# Mutations in a minibinder against an NTF2 family protein

The target was a nuclear transport factor 2 (NTF2) family protein from *Mycolicibacterium mengxianglii*, possibly a single domain of it, and the starting design was a helical minibinder of 88 residues. All structures and effects on binding were computed, and none was measured experimentally.

Target sequence: MHTFRAAVEAGDFDSLPALFAEDVVFRSPIAHKPYRGRDTLAVILQAVSRVFEDLTYVREIGGASPEKGHEADHALVFTARVGDLEINGCDFLHTGADGLIDEFTVMLRPLKAVNAFAEKMSVEFAKAMEAMQQDKA

Starting design: SLSKEEREKLIVKRIIQRIVDVLREEGRKYRGKKAFSEYFDEADDALEALYDKLTPEEKRLYKKYNPTLYSALKSIVETTREYKRRRR

Binder helix 1 lay along the target helix carrying Phe125, Met129 and Glu130. Helix 2 reached target Ser122 and the loop around target Lys33, while helix 4 ran past target Met132, Asp39, Thr40 and Arg36. Each design was made from, and compared with, the best so far, called the parent sequence. Mutated positions always belong to the binder.

## Ser37→Asp/Tyr83→Trp

Ser37 in helix 2 grazed target Ile30, and Tyr83 in helix 4 rested on target His32 and Lys33. The pair was predicted to stabilize the complex and became the parent sequence. Asp37 remained peripheral, while Trp83 also reached target Pro34. The larger ring may have covered this loop better, although neither mutation was tested alone.

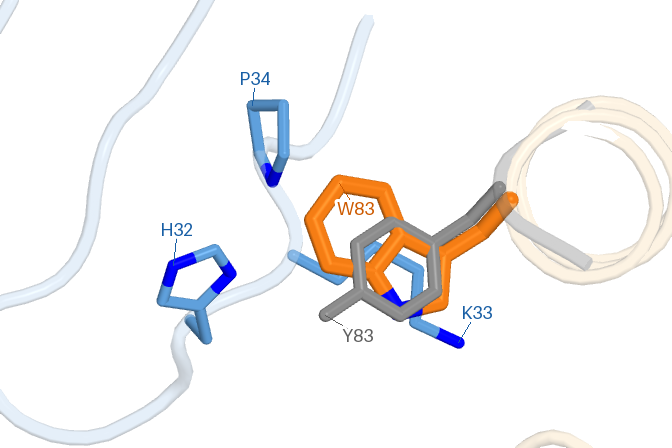
Tyr83→Trp beside target His32, Lys33 and Pro34, with the old side chain gray, the new one orange and target residues blue. These views use one predicted model apiece and draw its polar contacts as dashes; the description keeps to bonds found in a majority of the models.

## Phe36→Gln/Ala72→Leu

Loop residue Phe36 lay against target Ala118 and Glu119, and Ala72 in helix 4 against target Asp39 and Thr40. Predicted affinity fell sharply. Gln36 made only glancing contact. Leu72 reached target Val43 and Met129 but lost the backbone hydrogen bond to target Thr40. Lost nonpolar packing at 36 and crowding at 72 were both plausible causes.

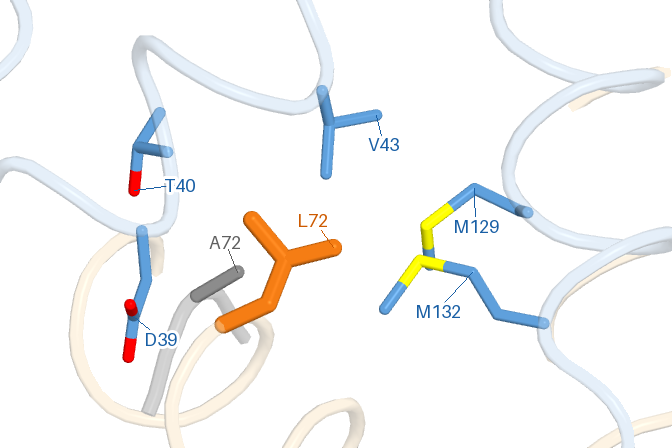
Ala72→Leu with target Asp39, Thr40, Val43, Met129 and Met132.

## Phe36→Met/Ile76→Asp

Phe36 was replaced again, together with Ile76, which touched target Thr40 from helix 4. Predicted affinity was essentially unchanged, and the parent sequence stayed. Met36 preserved the packing on target Ala118 and Glu119, suggesting that another large nonpolar residue could serve. Asp76 exchanged its packing for a salt bridge with target Lys33.

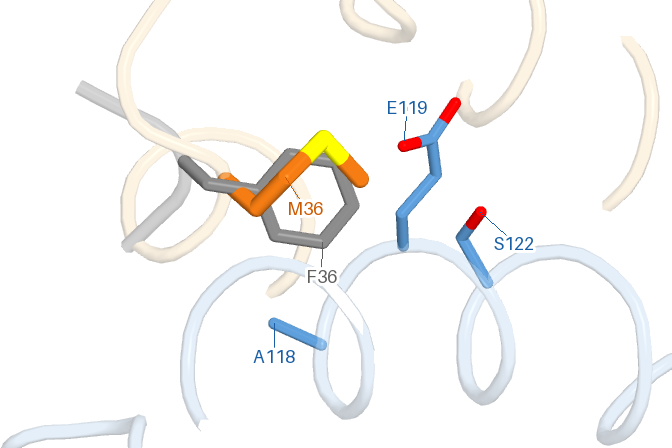
Phe36→Met with target Ala118, Glu119 and Ser122.

## Arg24→Lys/Tyr39→Ser/Ala72→Tyr

Arg24 in helix 1 formed a salt bridge with target Glu130, Tyr39 in helix 2 covered target Ser122, and Ala72 sat against target Asp39 and Thr40. The result was a large predicted loss. The binder could not be placed reliably, so its new contacts were unknown. As with leucine, bulk at 72 may have been hard to accommodate.

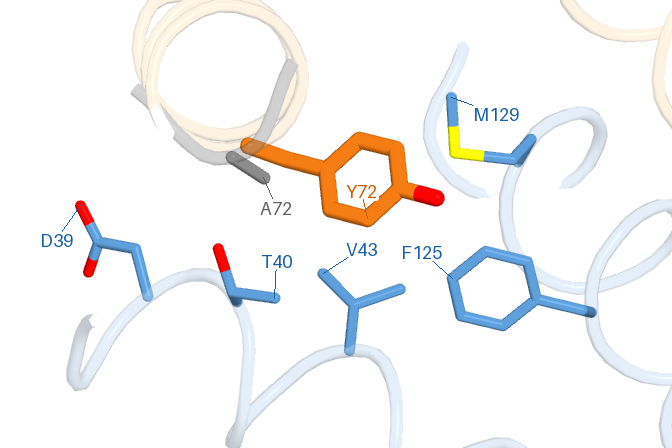
Ala72→Tyr with target Asp39, Thr40, Val43, Phe125 and Met129.

## Arg24→Glu/Arg31→Lys/Ser71→Asp

Besides Arg24, this design changed loop residue Arg31, which brushed target Glu119 and Val123, and Ser71 in helix 4, which hydrogen-bonded to target Asp39. Predicted affinity was lower. Lys31 made no lasting contact, while Glu24 faced target Glu130 and Asp71 faced target Asp39. Repulsion had probably replaced attraction at both acidic sites.

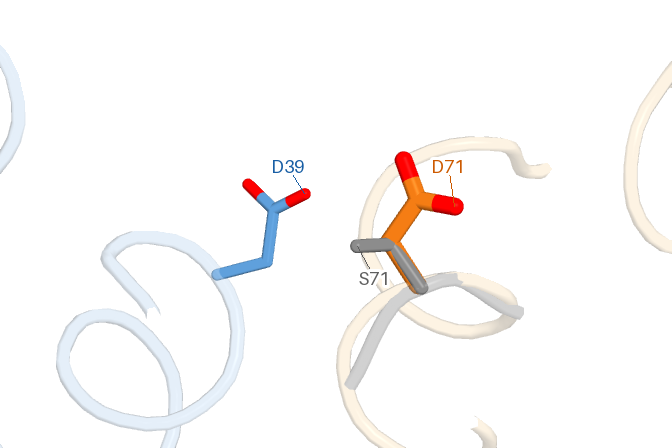
Ser71→Asp beside target Asp39.

## Gly27→Ile/Asp41→Glu/Thr79→Arg

Gly27 in helix 1 scarcely reached target Ser122. Target Lys33 was grazed by Asp41 in helix 2 and contacted by Thr79 in helix 4. Predicted affinity rose, and all three mutations were carried forward. Ile27 packed against target Ser122 and Val123, and Glu41 paired with target Lys33. Arg79 hydrogen-bonded to target Tyr35 and the backbone of target Pro34. Together these contacts apparently outweighed the arginine's proximity to the positive charge of target Lys33.

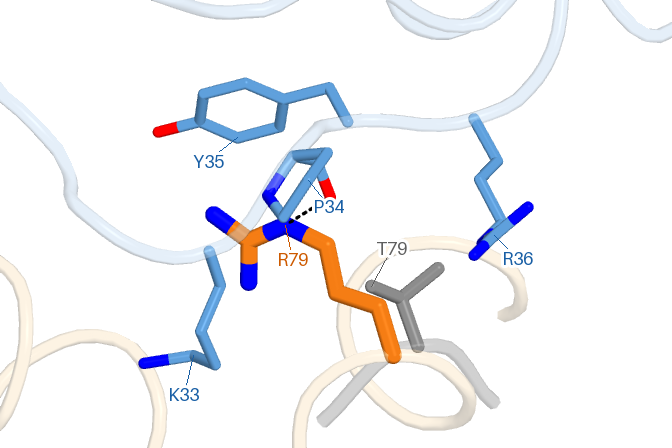
Thr79→Arg with target Lys33, Pro34, Tyr35 and Arg36.

## Ile16→Glu/Ser71→Glu

Ile16 in helix 1 leaned on target Gln133, and Ser71 bonded to target Asp39. These mutations were predicted to destabilize the complex. Glu16 gained hydrogen bonds involving target Gln133 and Gln134, but binder Ile19 left target Met129. Glu71 lost the bond to target Asp39, again suggesting that an acid was a poor partner for that carboxylate.

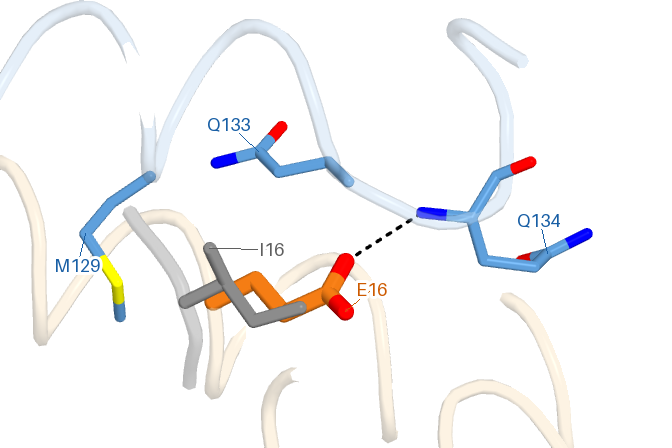
Ile16→Glu with target Met129, Gln133 and Gln134.

## Pro56→Lys/Thr68→Val/Ser71→Asn

Pro56 in helix 3 lay outside the interface, whereas Thr68 and Ser71 in helix 4 both touched target Asp39. A predicted gain made this design the parent sequence. Lys56 stayed clear of the target, Val68 retained the packing, and Asn71 kept the hydrogen bond, as a neutral donor can. The largely unchanged contacts did not explain the gain.

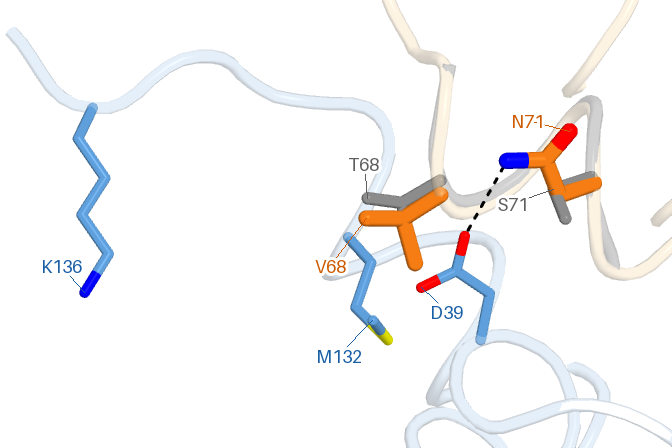
Ser71→Asn and Thr68→Val with target Asp39, Met132 and Lys136.

## Val20→Ile/Val68→Asp/Arg79→Asp

Val20 in helix 1 contacted target Met129 and Glu130, Val68 touched target Asp39, and Arg79 bonded to target Pro34 and Tyr35. Predicted affinity was much lower. Ile20 lost target Met129, and Asp68 paired with target Lys136 but sat close to target Asp39. Asp79 traded the arginine's hydrogen bonds for one to the backbone of target Arg36, and binder Glu41 lost its salt bridge. Repulsion and a rearranged polar network may both have contributed.

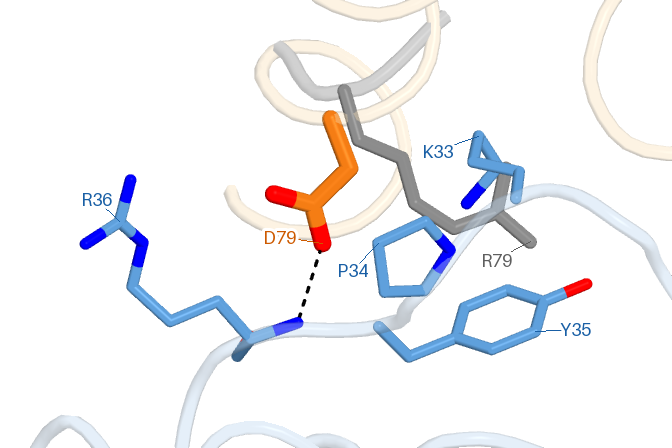
Arg79→Asp with target Lys33, Pro34, Tyr35 and Arg36.

## Val68→Ile/Ser75→Gly/Arg79→Asn

Val68 and Arg79 were changed along with Ser75, which hydrogen-bonded from helix 4 to the backbone of target Arg36. A large predicted loss followed. Ile68 still touched target Asp39, but Gly75 had no hydroxyl to offer, and Asn79 kept only the bond to target Pro34. Helix 4 probably held the target loop less well, and glycine may also have loosened the helix.

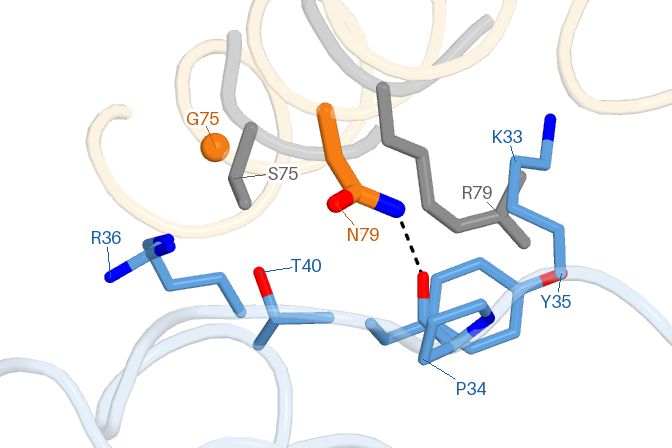
Arg79→Asn and Ser75→Gly with target Lys33, Pro34, Tyr35, Arg36 and Thr40.

## Ile27→Val/Asn66→Phe

Ile27 spanned target Ser122 and Val123, and loop residue Asn66 hydrogen-bonded to the backbone of target Met132. Predicted affinity fell. The shorter Val27 reached only target Ser122, and Phe66 lay on target Gln133. That packing may not have compensated for the missing hydrogen bond.

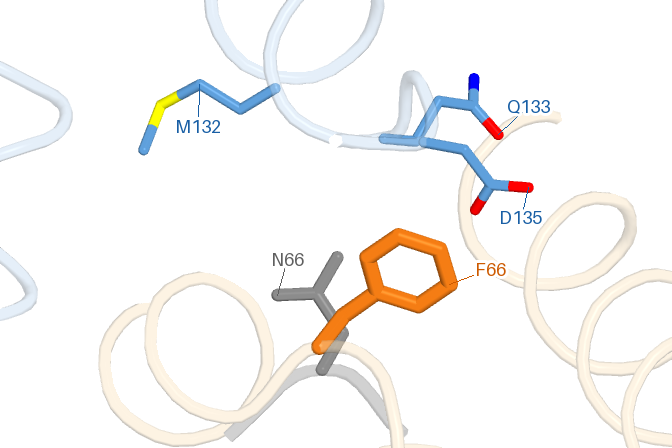
Asn66→Phe with target Met132, Gln133 and Asp135.

## Leu23→Val/Glu41→Asp/Asn66→His

Leu23 in helix 1 packed against target Phe125 and Ala126, Glu41 paired with target Lys33, and Asn66 bonded to target Met132. The design was predicted to destabilize the complex strongly. Asp41 kept the salt bridge, but Val23 seemed too short to reach target Phe125. His66 touched target Gln133 and Lys136 without restoring the hydrogen bond.

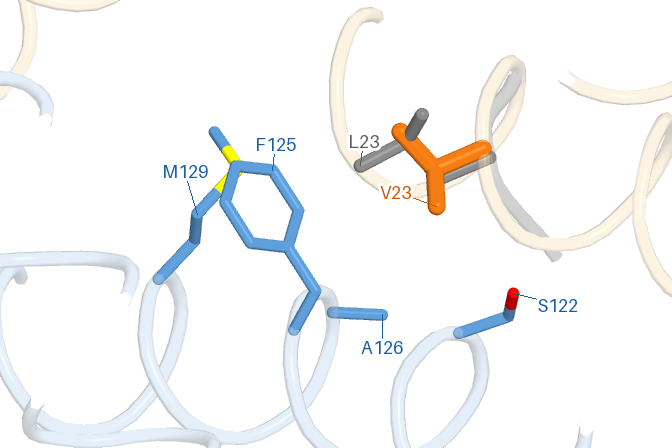
Leu23→Val with target Ser122, Phe125, Ala126 and Met129.

## Ile27→Phe/Arg79→Asp

Ile27 covered target Ser122 and Val123, while Arg79 lay along target Lys33 to Tyr35. Predicted affinity was lower. Phe27 additionally reached target Glu119, but binder Val20 and Leu23 each lost a contact, perhaps because the ring shifted helix 1. Asp79 again bonded to target Arg36 instead, and the salt bridge of binder Glu41 again disappeared.

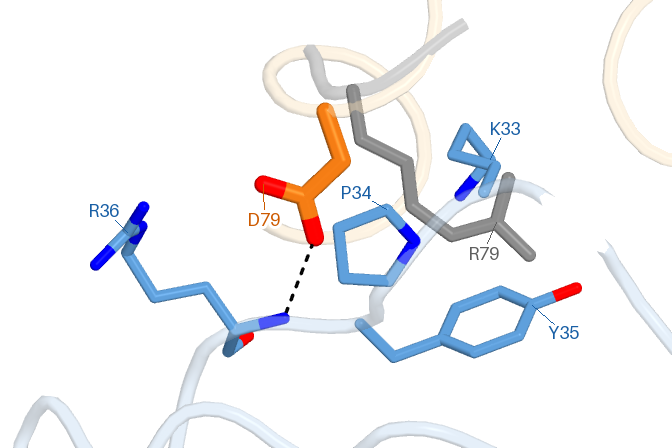
Arg79→Asp beside target Lys33, Pro34, Tyr35 and Arg36.

## Leu23→Glu/Leu69→Met

Leu23 rested on target Phe125 and Ala126, and Leu69 in helix 4 on target Met129, Met132 and Gln133. Predicted affinity dropped steeply. Glu23 only skimmed the surface, consistent with a carboxylate being unsuited to this nonpolar patch. Met69 exchanged target Gln133 for Val43, and binder Asn66 lost its hydrogen bond.

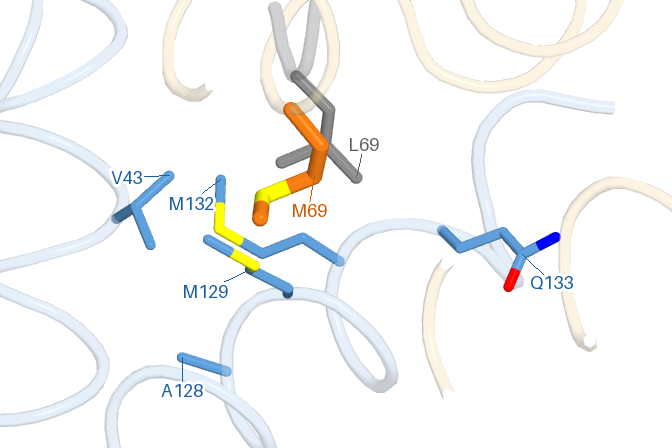
Leu69→Met with target Val43, Ala128, Met129, Met132 and Gln133.

## Tyr30→His/Ala35→Pro

Neither Tyr30 in helix 1 nor Ala35 in the following loop made sustained contact with the target. The pair gave a predicted gain and entered the parent sequence. His30 remained outside the interface, and Pro35 grazed target Asn115. Binder Phe36 gained a backbone hydrogen bond to that residue, and binder Phe40 packed on target Ala118. Proline may have stiffened the loop in a useful shape, though its effect was not isolated.

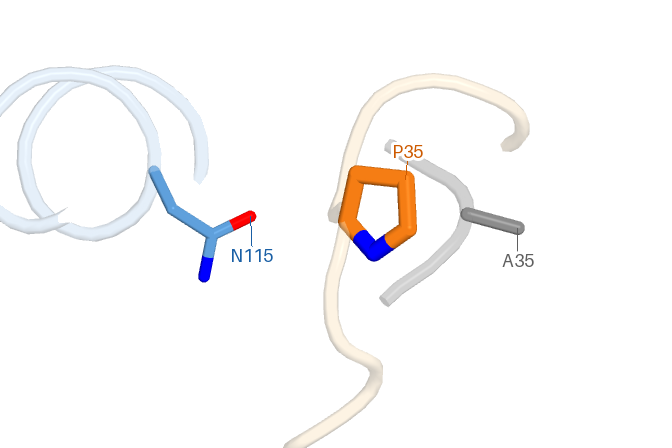
Ala35→Pro near target Asn115, with the old binder superimposed on the new pose.

## Val20→Lys/Leu23→Tyr/Arg88→Thr

Val20 and Leu23 covered target Phe125, Ala126, Met129 and Glu130, while the terminal Arg88 had no regular partner. Predicted affinity was far lower. Lys20 took over the salt bridge to target Glu130 from binder Arg24, Tyr23 contacted target Phe125 and Met129, and Thr88 stayed unengaged. Backbone bonds from binder Gly32 and Phe36 vanished, suggesting that the larger side chains displaced helix 1 and its loop.

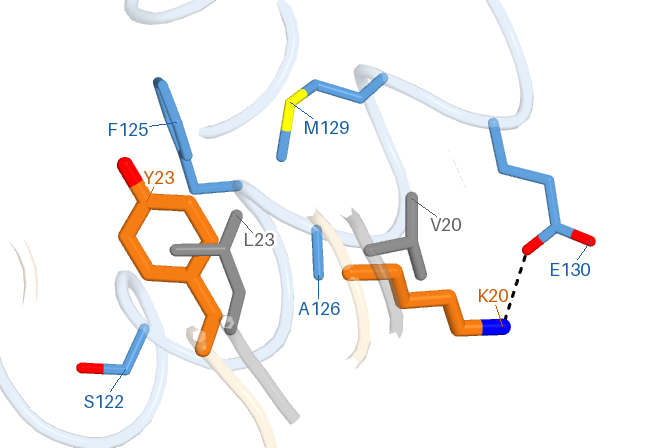
Leu23→Tyr and Val20→Lys with target Ser122, Phe125, Ala126, Met129 and Glu130.

## Pro35→Arg/Asn66→Lys/Ser75→Thr

Pro35 lay near target Asn115, while Asn66 and Ser75 bonded to the backbones of target Met132 and Arg36, respectively. These mutations produced a large predicted loss. Lys66 bonded instead to target Gln133, and Thr75 to target Thr40. Arg35 made no persistent contact, and its loop lost the bonds to target Asn115 and Glu119, consistent with a shaping role for proline.

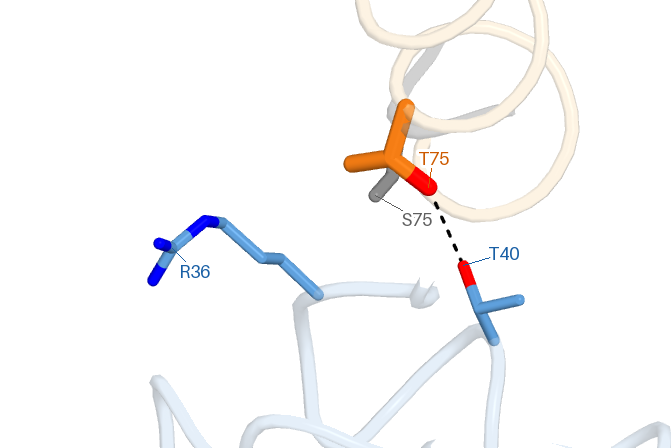
Ser75→Thr with target Arg36 and Thr40.

## Leu69→Trp/Asn71→Asp/Glu82→Arg

Along helix 4, Leu69 contacted target Met129, Met132 and Gln133, Asn71 bonded to target Asp39, and Glu82 paired with target Arg36. Predicted affinity fell markedly. Trp69 lost target Gln133, while Asp71 and Arg82 each faced a like charge. Converting two attractive interactions into repulsive ones probably contributed.

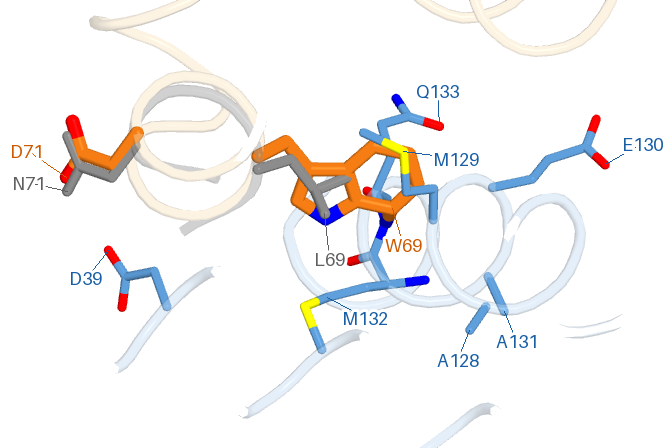
Leu69→Trp and Asn71→Asp with target Asp39 and Ala128 through Gln133.

## Val20→Gly/Arg24→Glu/Ile76→Leu

Val20 touched target Met129 and Glu130, Arg24 paired with the latter, and Ile76 lay on target Tyr35 and Thr40. The complex was predicted to be strongly destabilized. Leu76 kept its contacts and added target Phe125, but Gly20 and Glu24 both disengaged. A weaker hold by helix 1 was the likelier cause.

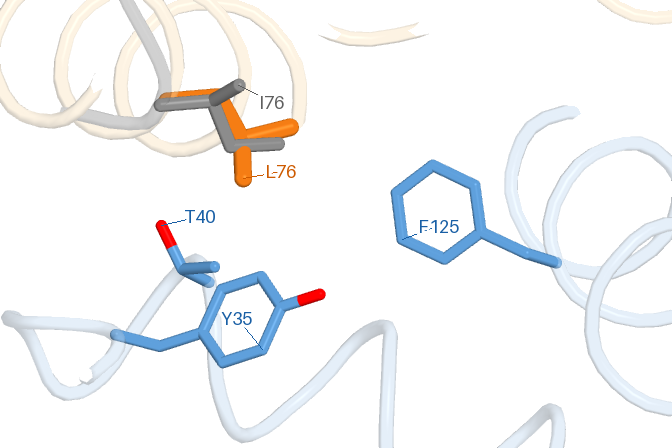
Ile76→Leu with target Tyr35, Thr40 and Phe125.

## Final design

The best design was the one completed by Tyr30→His/Ala35→Pro. It also carried Gly27→Ile, Ser37→Asp, Asp41→Glu, Pro56→Lys, Thr68→Val, Ser71→Asn, Thr79→Arg and Tyr83→Trp. Its interface was modelled with confidence, and its predicted affinity was far higher than that of the starting design.

Final sequence: SLSKEEREKLIVKRIIQRIVDVLREEIRKHRGKKPFDEYFEEADDALEALYDKLTKEEKRLYKKYNPVLYNALKSIVERTREWKRRRR

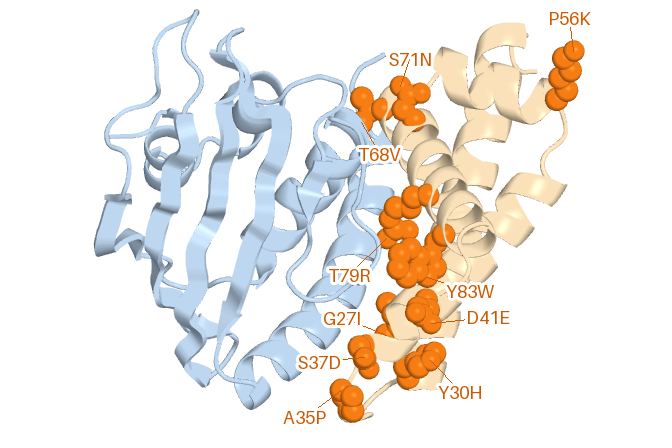
The final complex, with the target pale blue, the binder pale orange and side chains that differ from the start as orange spheres.

## What the predictions favored

Because mutations came in groups, individual preferences were inferred. Against the target surface from Ser122 to Gln133, the predictions favored medium-sized aliphatic residues: binder Val20, Leu23, Ile27 and Leu69. They also favored a large nonpolar side chain at binder position 36, proline before it, and a small residue at 72 against target Thr40.

The preferred polar contacts joined binder Arg24 to target Glu130, binder Glu82 to target Arg36, and a neutral donor at binder position 71 to target Asp39. Binder Asn66 and Ser75 suited the target backbone, while binder Arg79 and Trp83 covered the target loop from His32 to Tyr35, with binder Asp44 pairing with target Lys33.

The predictions argued against acids facing target Asp39 or Glu130, a positive charge at binder position 82, bulk at 72, short side chains at 79, and changes in size or polarity at 23.